Client: How does the starting nanobody sit on its target, a bacterial DUF2237 domain-containing protein?

Target: MDPRQERPERPERPERNVLGGELQPCGTDPMTGFHRDGSCRCGPEDIGLHAVCAVMTREFLDHQRAVGNDLETPRPEFGFPGLVPGDRWCVVALRWLQAHQAGAAAPVVLSCTSERALEFIPLEMLQQHRVDVPEDASSLEE

Nanobody: QVQLQESGGGLVQAGGSLRLSCAASGNIFGNNAMGWYRQAPGKEREFVAAILDNDFTAYADSVKGRFTISRDNAKNTVYLQMNSLKPEDTAVYYCASDSSRYWGQGTQVTVSS

A model of the two together, with the target as the first chain:
């Protein structure tokens, strides 16, 4: 018998996005998520809550580097590819909140952002930075 | 890969103080956040406090103003200073890290009237 127990999995209910809908995949190129499956699903192991599906910007990446979170340098030994502006990434909720307080919040994709983010971040705050558009308006050219 | 060791629990009178410690060892790369959860008998485990490696913090409403989380990056250790303790703070306190998949045994805090 193993005296240690794994952290229990979340209840059988699927994790939802902050809009109350089905949590959508955040991105696979780069492959993101606490579980590296493209999803910002947190699960019981994820105390940092890699819940916020954010679109990397120069401002956010620079801010994160300045506060000790280098998201740009690849770390192949850990499967971390390094991020560039435009990449989608499941960001630790408190990291996003810290950036927001500094005026450097990255845009967020709400349909891909886990409801768990609401434990630390008011929905109104996330909505101010949403980039979920209804659709690419028939490739309006540009 | 990260191993966590909680300590500092005990029995204290209401209004008293305790300081919990959690030392992290092993491969701590990507250890962005550490924090504390607690679980009282018959209740679900609940969030208490979290801290990033750059000292940005968050607290549960029930402990704001009474508990302070801090960390010493040189020792890979986080602390929870618990002041003005109340009987409802009685619980097993678990350290957690985003680089560890296991709950440990925790440390028991008992606040008597």

Consultant: Structures and outcomes here are all computed, with nothing measured in a lab. Numbering is sequential along each chain, and residues are the nanobody's unless assigned to the target.

In CDR2, L52, F56 and A58 cover the target's helical surface around L94. D53 forms a salt bridge with target R95, and N54 hydrogen-bonds to target Q98 and the V67 backbone. In CDR1, F29 meets target F78 and N32 bonds to target R95. Framework F47 rests on target F120, while Y37 and CDR3's A96 lie against target I47.

Client: What does the first step, F56H with S100T, do?

Consultant: F56 lies across target L94, L97, Q98 and Q101; CDR3's S100 grazes target E45. The pair brings a large predicted loss, with no reliable pose. Smaller, more polar histidine may cover those leucines poorly, though S100T could contribute.

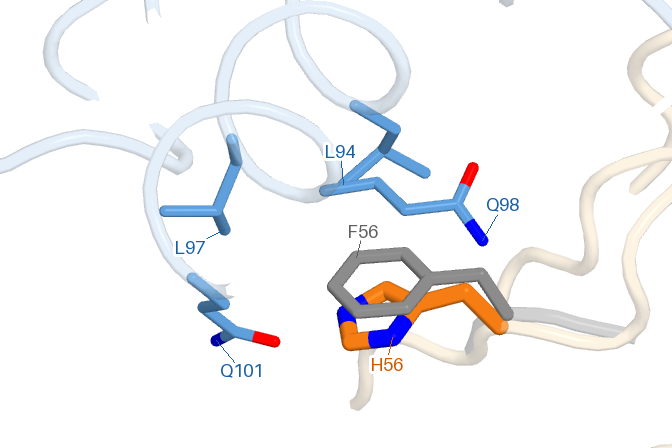
F56H overlaid on the earlier pose near target L94, L97, Q98 and Q101, with old side chains gray, new ones orange and target residues blue. In every panel, a dashed line is a polar contact in that particular model; some don't hold up in repeat predictions, and the text doesn't count them.

Client: And A33Q, in CDR1?

Consultant: A33 only brushes target I47 and G48. The substitution outperforms the start in silico and is kept. Q33 reaches target L94 as the nanobody shifts, and Y37 and A58 loosen their packing. The longer side chain probably fills space alanine leaves empty.

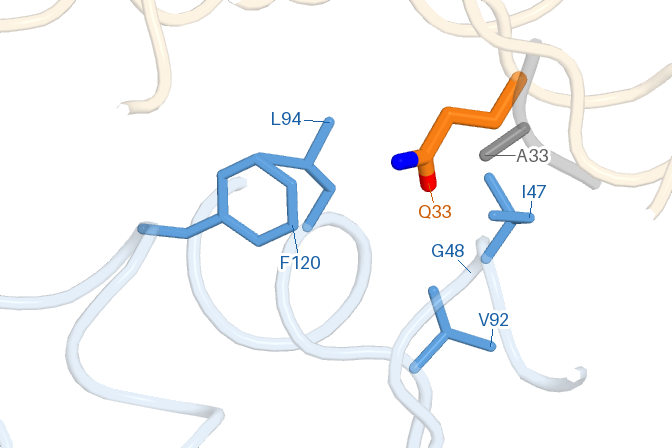
A33Q among target I47, G48, V92, L94 and F120.

Client: How about Q33S with N54G?

Consultant: Q33 leans on target L94, and N54 makes its two hydrogen bonds. This step is expected to reduce affinity. S33 merely skims target G48; G54 bonds to the target's V67 backbone but loses Q98. Either shortening could be responsible.

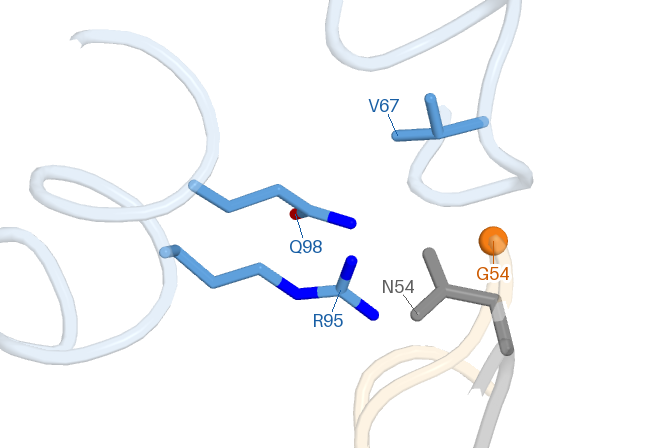
N54G beside target V67, R95 and Q98.

Client: Q33A with D53N?

Consultant: Q33 contacts target L94, and D53 pairs with target R95. The variant underperforms in silico. A33 has no lasting contact, neutral N53 cannot form the salt bridge, and the shifted pose costs N54 its backbone bond. Lost packing and lost charge may both matter.

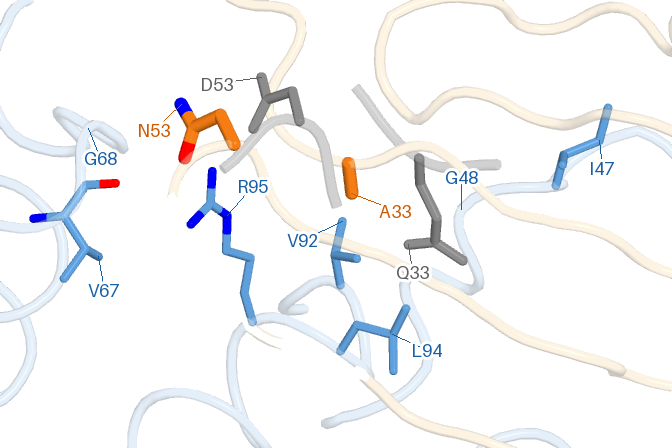
Q33A and D53N near target I47, V67, L94 and R95.

Client: What about S97T and D98Y, in CDR3?

Consultant: Both original residues graze target I47, and D98 also target G48. The result is a predicted loss. The replacements touch only lightly, while D53's salt bridge and N54's bond to target Q98 disappear, suggesting an indirect disturbance of CDR2.

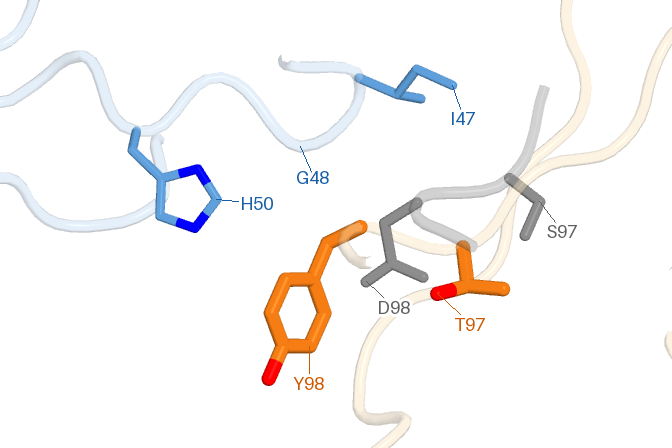
S97T and D98Y near target I47, G48 and H50.

Client: And S97A, S100F and R101K together?

Consultant: The serines brush target I47, and R101 forms a salt bridge with target E45. Predicted affinity falls sharply. F100 settles against target I47, but K101 misses the bridge despite keeping the charge, and N54's backbone bond goes as the pose moves. The added packing apparently cannot compensate.

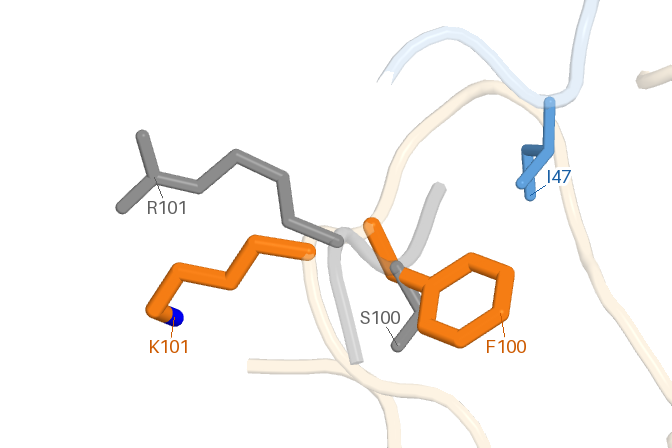
R101K and S100F near target I47, with the old binder overlaid on the new pose.

Client: Suppose F29W accompanies F56H?

Consultant: F29 rests on target F78, and F56 on target L97, Q98 and Q101. This underperforms badly in silico, leaving the placement uncertain. F56H is shared with the earlier collapse, which casts suspicion on it without clearing F29W.

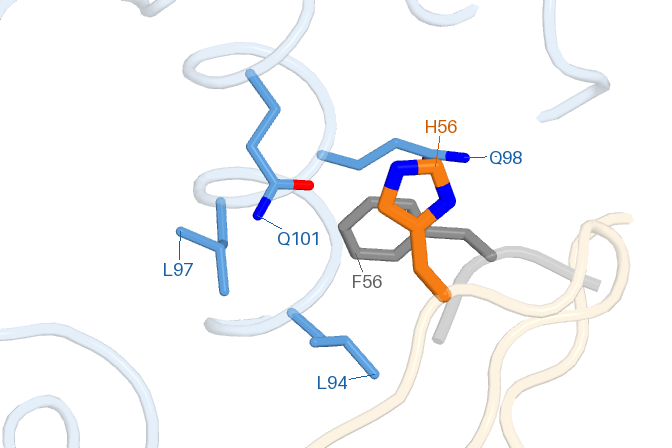
F56H beside target L94, L97, Q98 and Q101.

Client: N32W with D53A?

Consultant: N32 now just grazes target R95, which D53 bridges. A predicted loss follows. Neither replacement holds a contact, the pose shifts, and N54 loses its backbone bond. Leaving the target arginine without an acidic partner is a plausible cause.

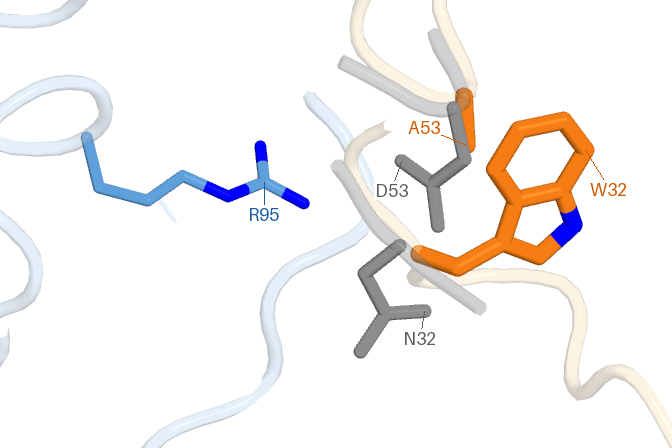
D53A and N32W near target R95.

Client: How do T57A and A58G fare in CDR2?

Consultant: T57 makes no consistent contact; A58 skims target L94 and L97. The pair is expected to enhance affinity and joins Q33 in the best design so far. A57 brushes target L94, and G58 target L94 and F120. Smaller residues may ease the fit, but such faint contacts explain little.

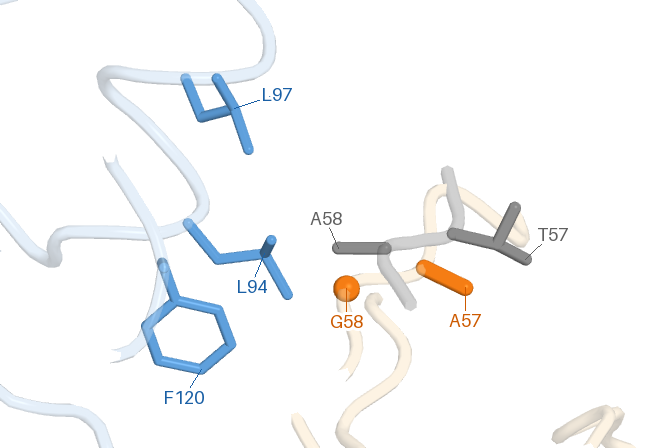
A58G and T57A near target L94, L97 and F120.

Client: F56S, G58R and S97Y?

Consultant: F56 covers the target's L94 patch, G58 sits lightly by target L94 and F120, and S97 brushes target I47. The predicted loss is large, and no dependable pose emerges. Removing the aromatic ring or crowding position 58 could explain it.

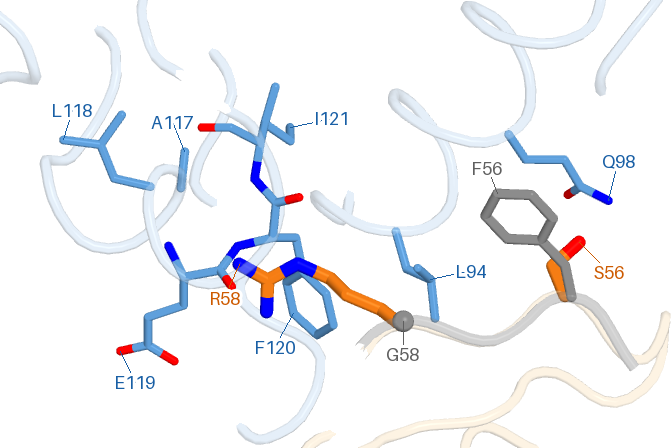
F56S and G58R overlaid on the earlier pose near target L94, Q98, E119 and F120.

Client: N54E with S100K?

Consultant: N54 bonds to target V67 and Q98, while S100 is now free of the target. Together they underperform in silico. Neither new residue finds a partner, and the shifted nanobody loses contacts with target E6 and R7. Forfeiting N54's bonds probably contributes.

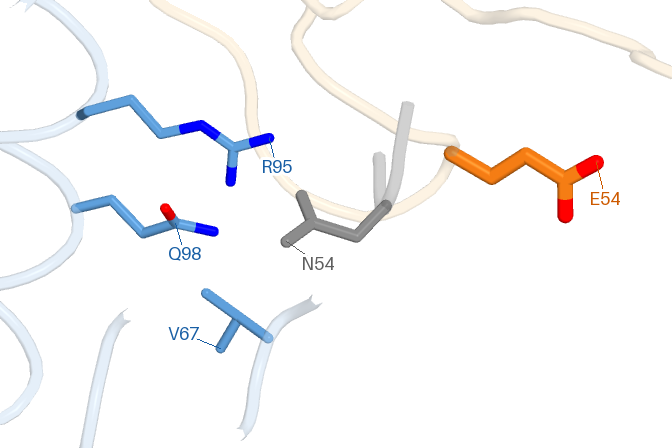
N54E near target V67, R95 and Q98.

Client: And N54E alone?

Consultant: The same two hydrogen bonds are at stake, and the substitution is expected to reduce affinity by itself. E54 again goes unpaired. Perhaps, with D53 already serving target R95, a neighbouring acid has nowhere useful to go.

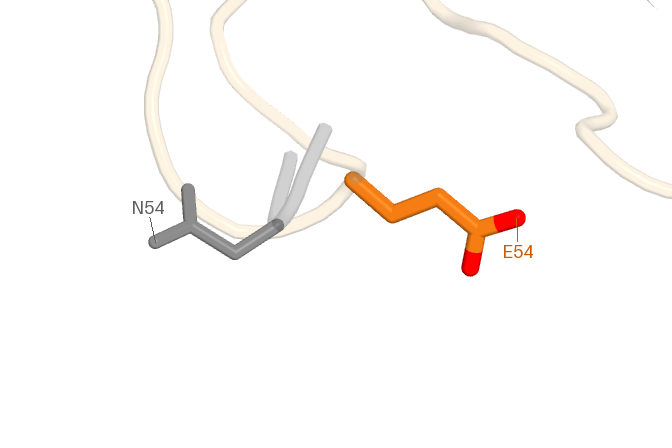
N54E, with the old binder overlaid on the new pose.

Client: What about I28S, D53P and N54E?

Consultant: CDR1's I28 has no regular contact, D53 bridges target R95, and N54 holds its two bonds. This gives a predicted gain, and all three carry forward. S28 stays unengaged and P53 grazes target R95, but E54 takes over the salt bridge and bonds to target Q98. Proline may reshape the loop and remove a competing acid, though its effect isn't separated from I28S.

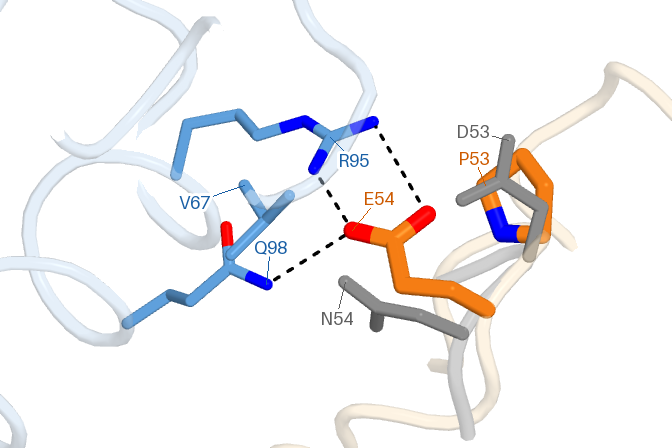
N54E and D53P beside target V67, R95 and Q98.

Client: F29I with D55G?

Consultant: By now neither F29 nor CDR2's D55 steadily touches the target. The pair outperforms in silico and is retained. The replacements make no firm contact either, but framework Y94 and the G104 backbone engage target R7, which also comes near the like-charged framework R45. Any benefit seems indirect.

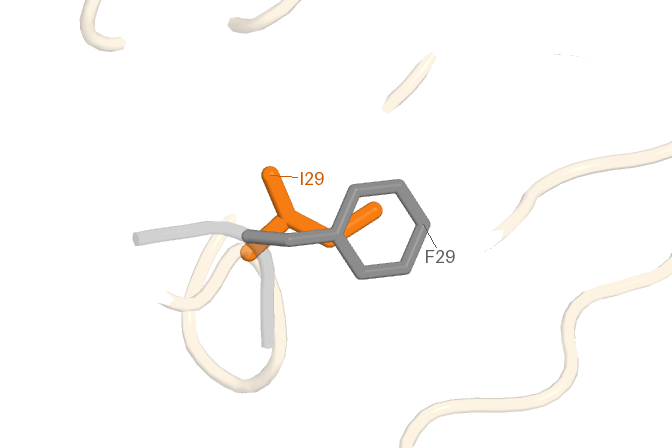
Close-up of F29I.

Client: G58K with Y102D?

Consultant: G58 skims target L94 and F120; CDR3's Y102 has no stable partner. Affinity is expected to drop steeply. K58 presses against both target residues and bonds to the F120 backbone, but the pose shifts, parting F47 from target E119 and A50 from target F120. Lysine may wedge the surfaces apart, although Y102D could share the blame.

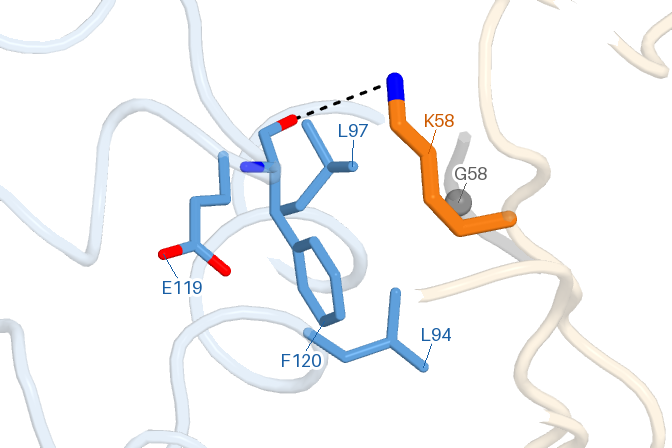
G58K among target L94, L97, E119 and F120.

Client: And Y102W?

Consultant: Y102 is unengaged, and the substitution comes out about level in silico, so it isn't kept. W102 lies along target R4, Q5 and E6 and new backbone bonds form, but Y94 and G104 release target R7. The exchange seems to cancel out.

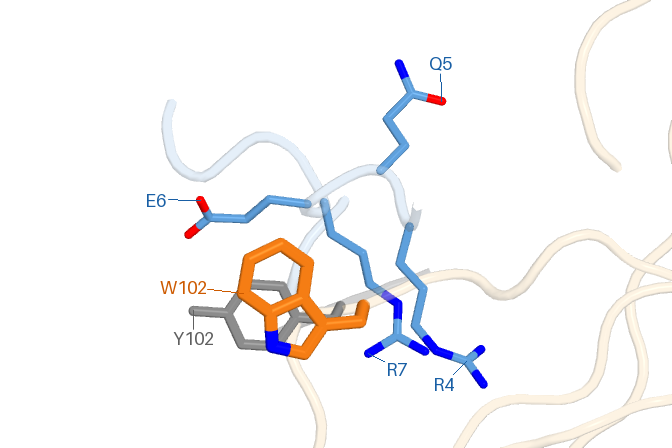
Y102W beside target R4, Q5, E6 and R7.

Client: Which design is best overall?

Consultant: The one carrying I28S, F29I, A33Q, D53P, N54E, D55G, T57A and A58G. It far outperforms the start in silico, with a confidently predicted interface.

Sequence: QVQLQESGGGLVQAGGSLRLSCAASGNSIGNNQMGWYRQAPGKEREFVAAILPEGFAGYADSVKGRFTISRDNAKNTVYLQMNSLKPEDTAVYYCASDSSRYWGQGTQVTVSS

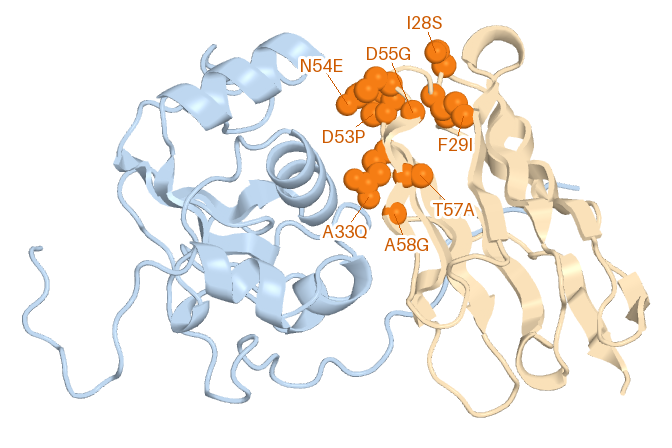
The final complex, with the target pale blue, the binder pale orange and side chains differing from the start as orange spheres.

Client: So what does this target want?

Consultant: The predictions favor hydrophobic cover around target L94 from L52 and aromatic F56, with F47 and A50 against target F120. They favor one acid facing target R95, here E54 beside P53, which also bonds to target Q98. Glutamine beats alanine at 33, although it isn't a main contact in the final model. At the edges, A96 and W103 meet target I47, Y94, W103 and G104 hold target R7, and E44 pairs with target R13.

Avoid small or polar residues at 56 and long, basic ones at 58, bearing in mind that these are seen only in combinations. Also avoid E54 next to D53, or leaving target R95 without an acid. Extra bulk in CDR3 brings no predicted gain in these steps, even when it adds contacts.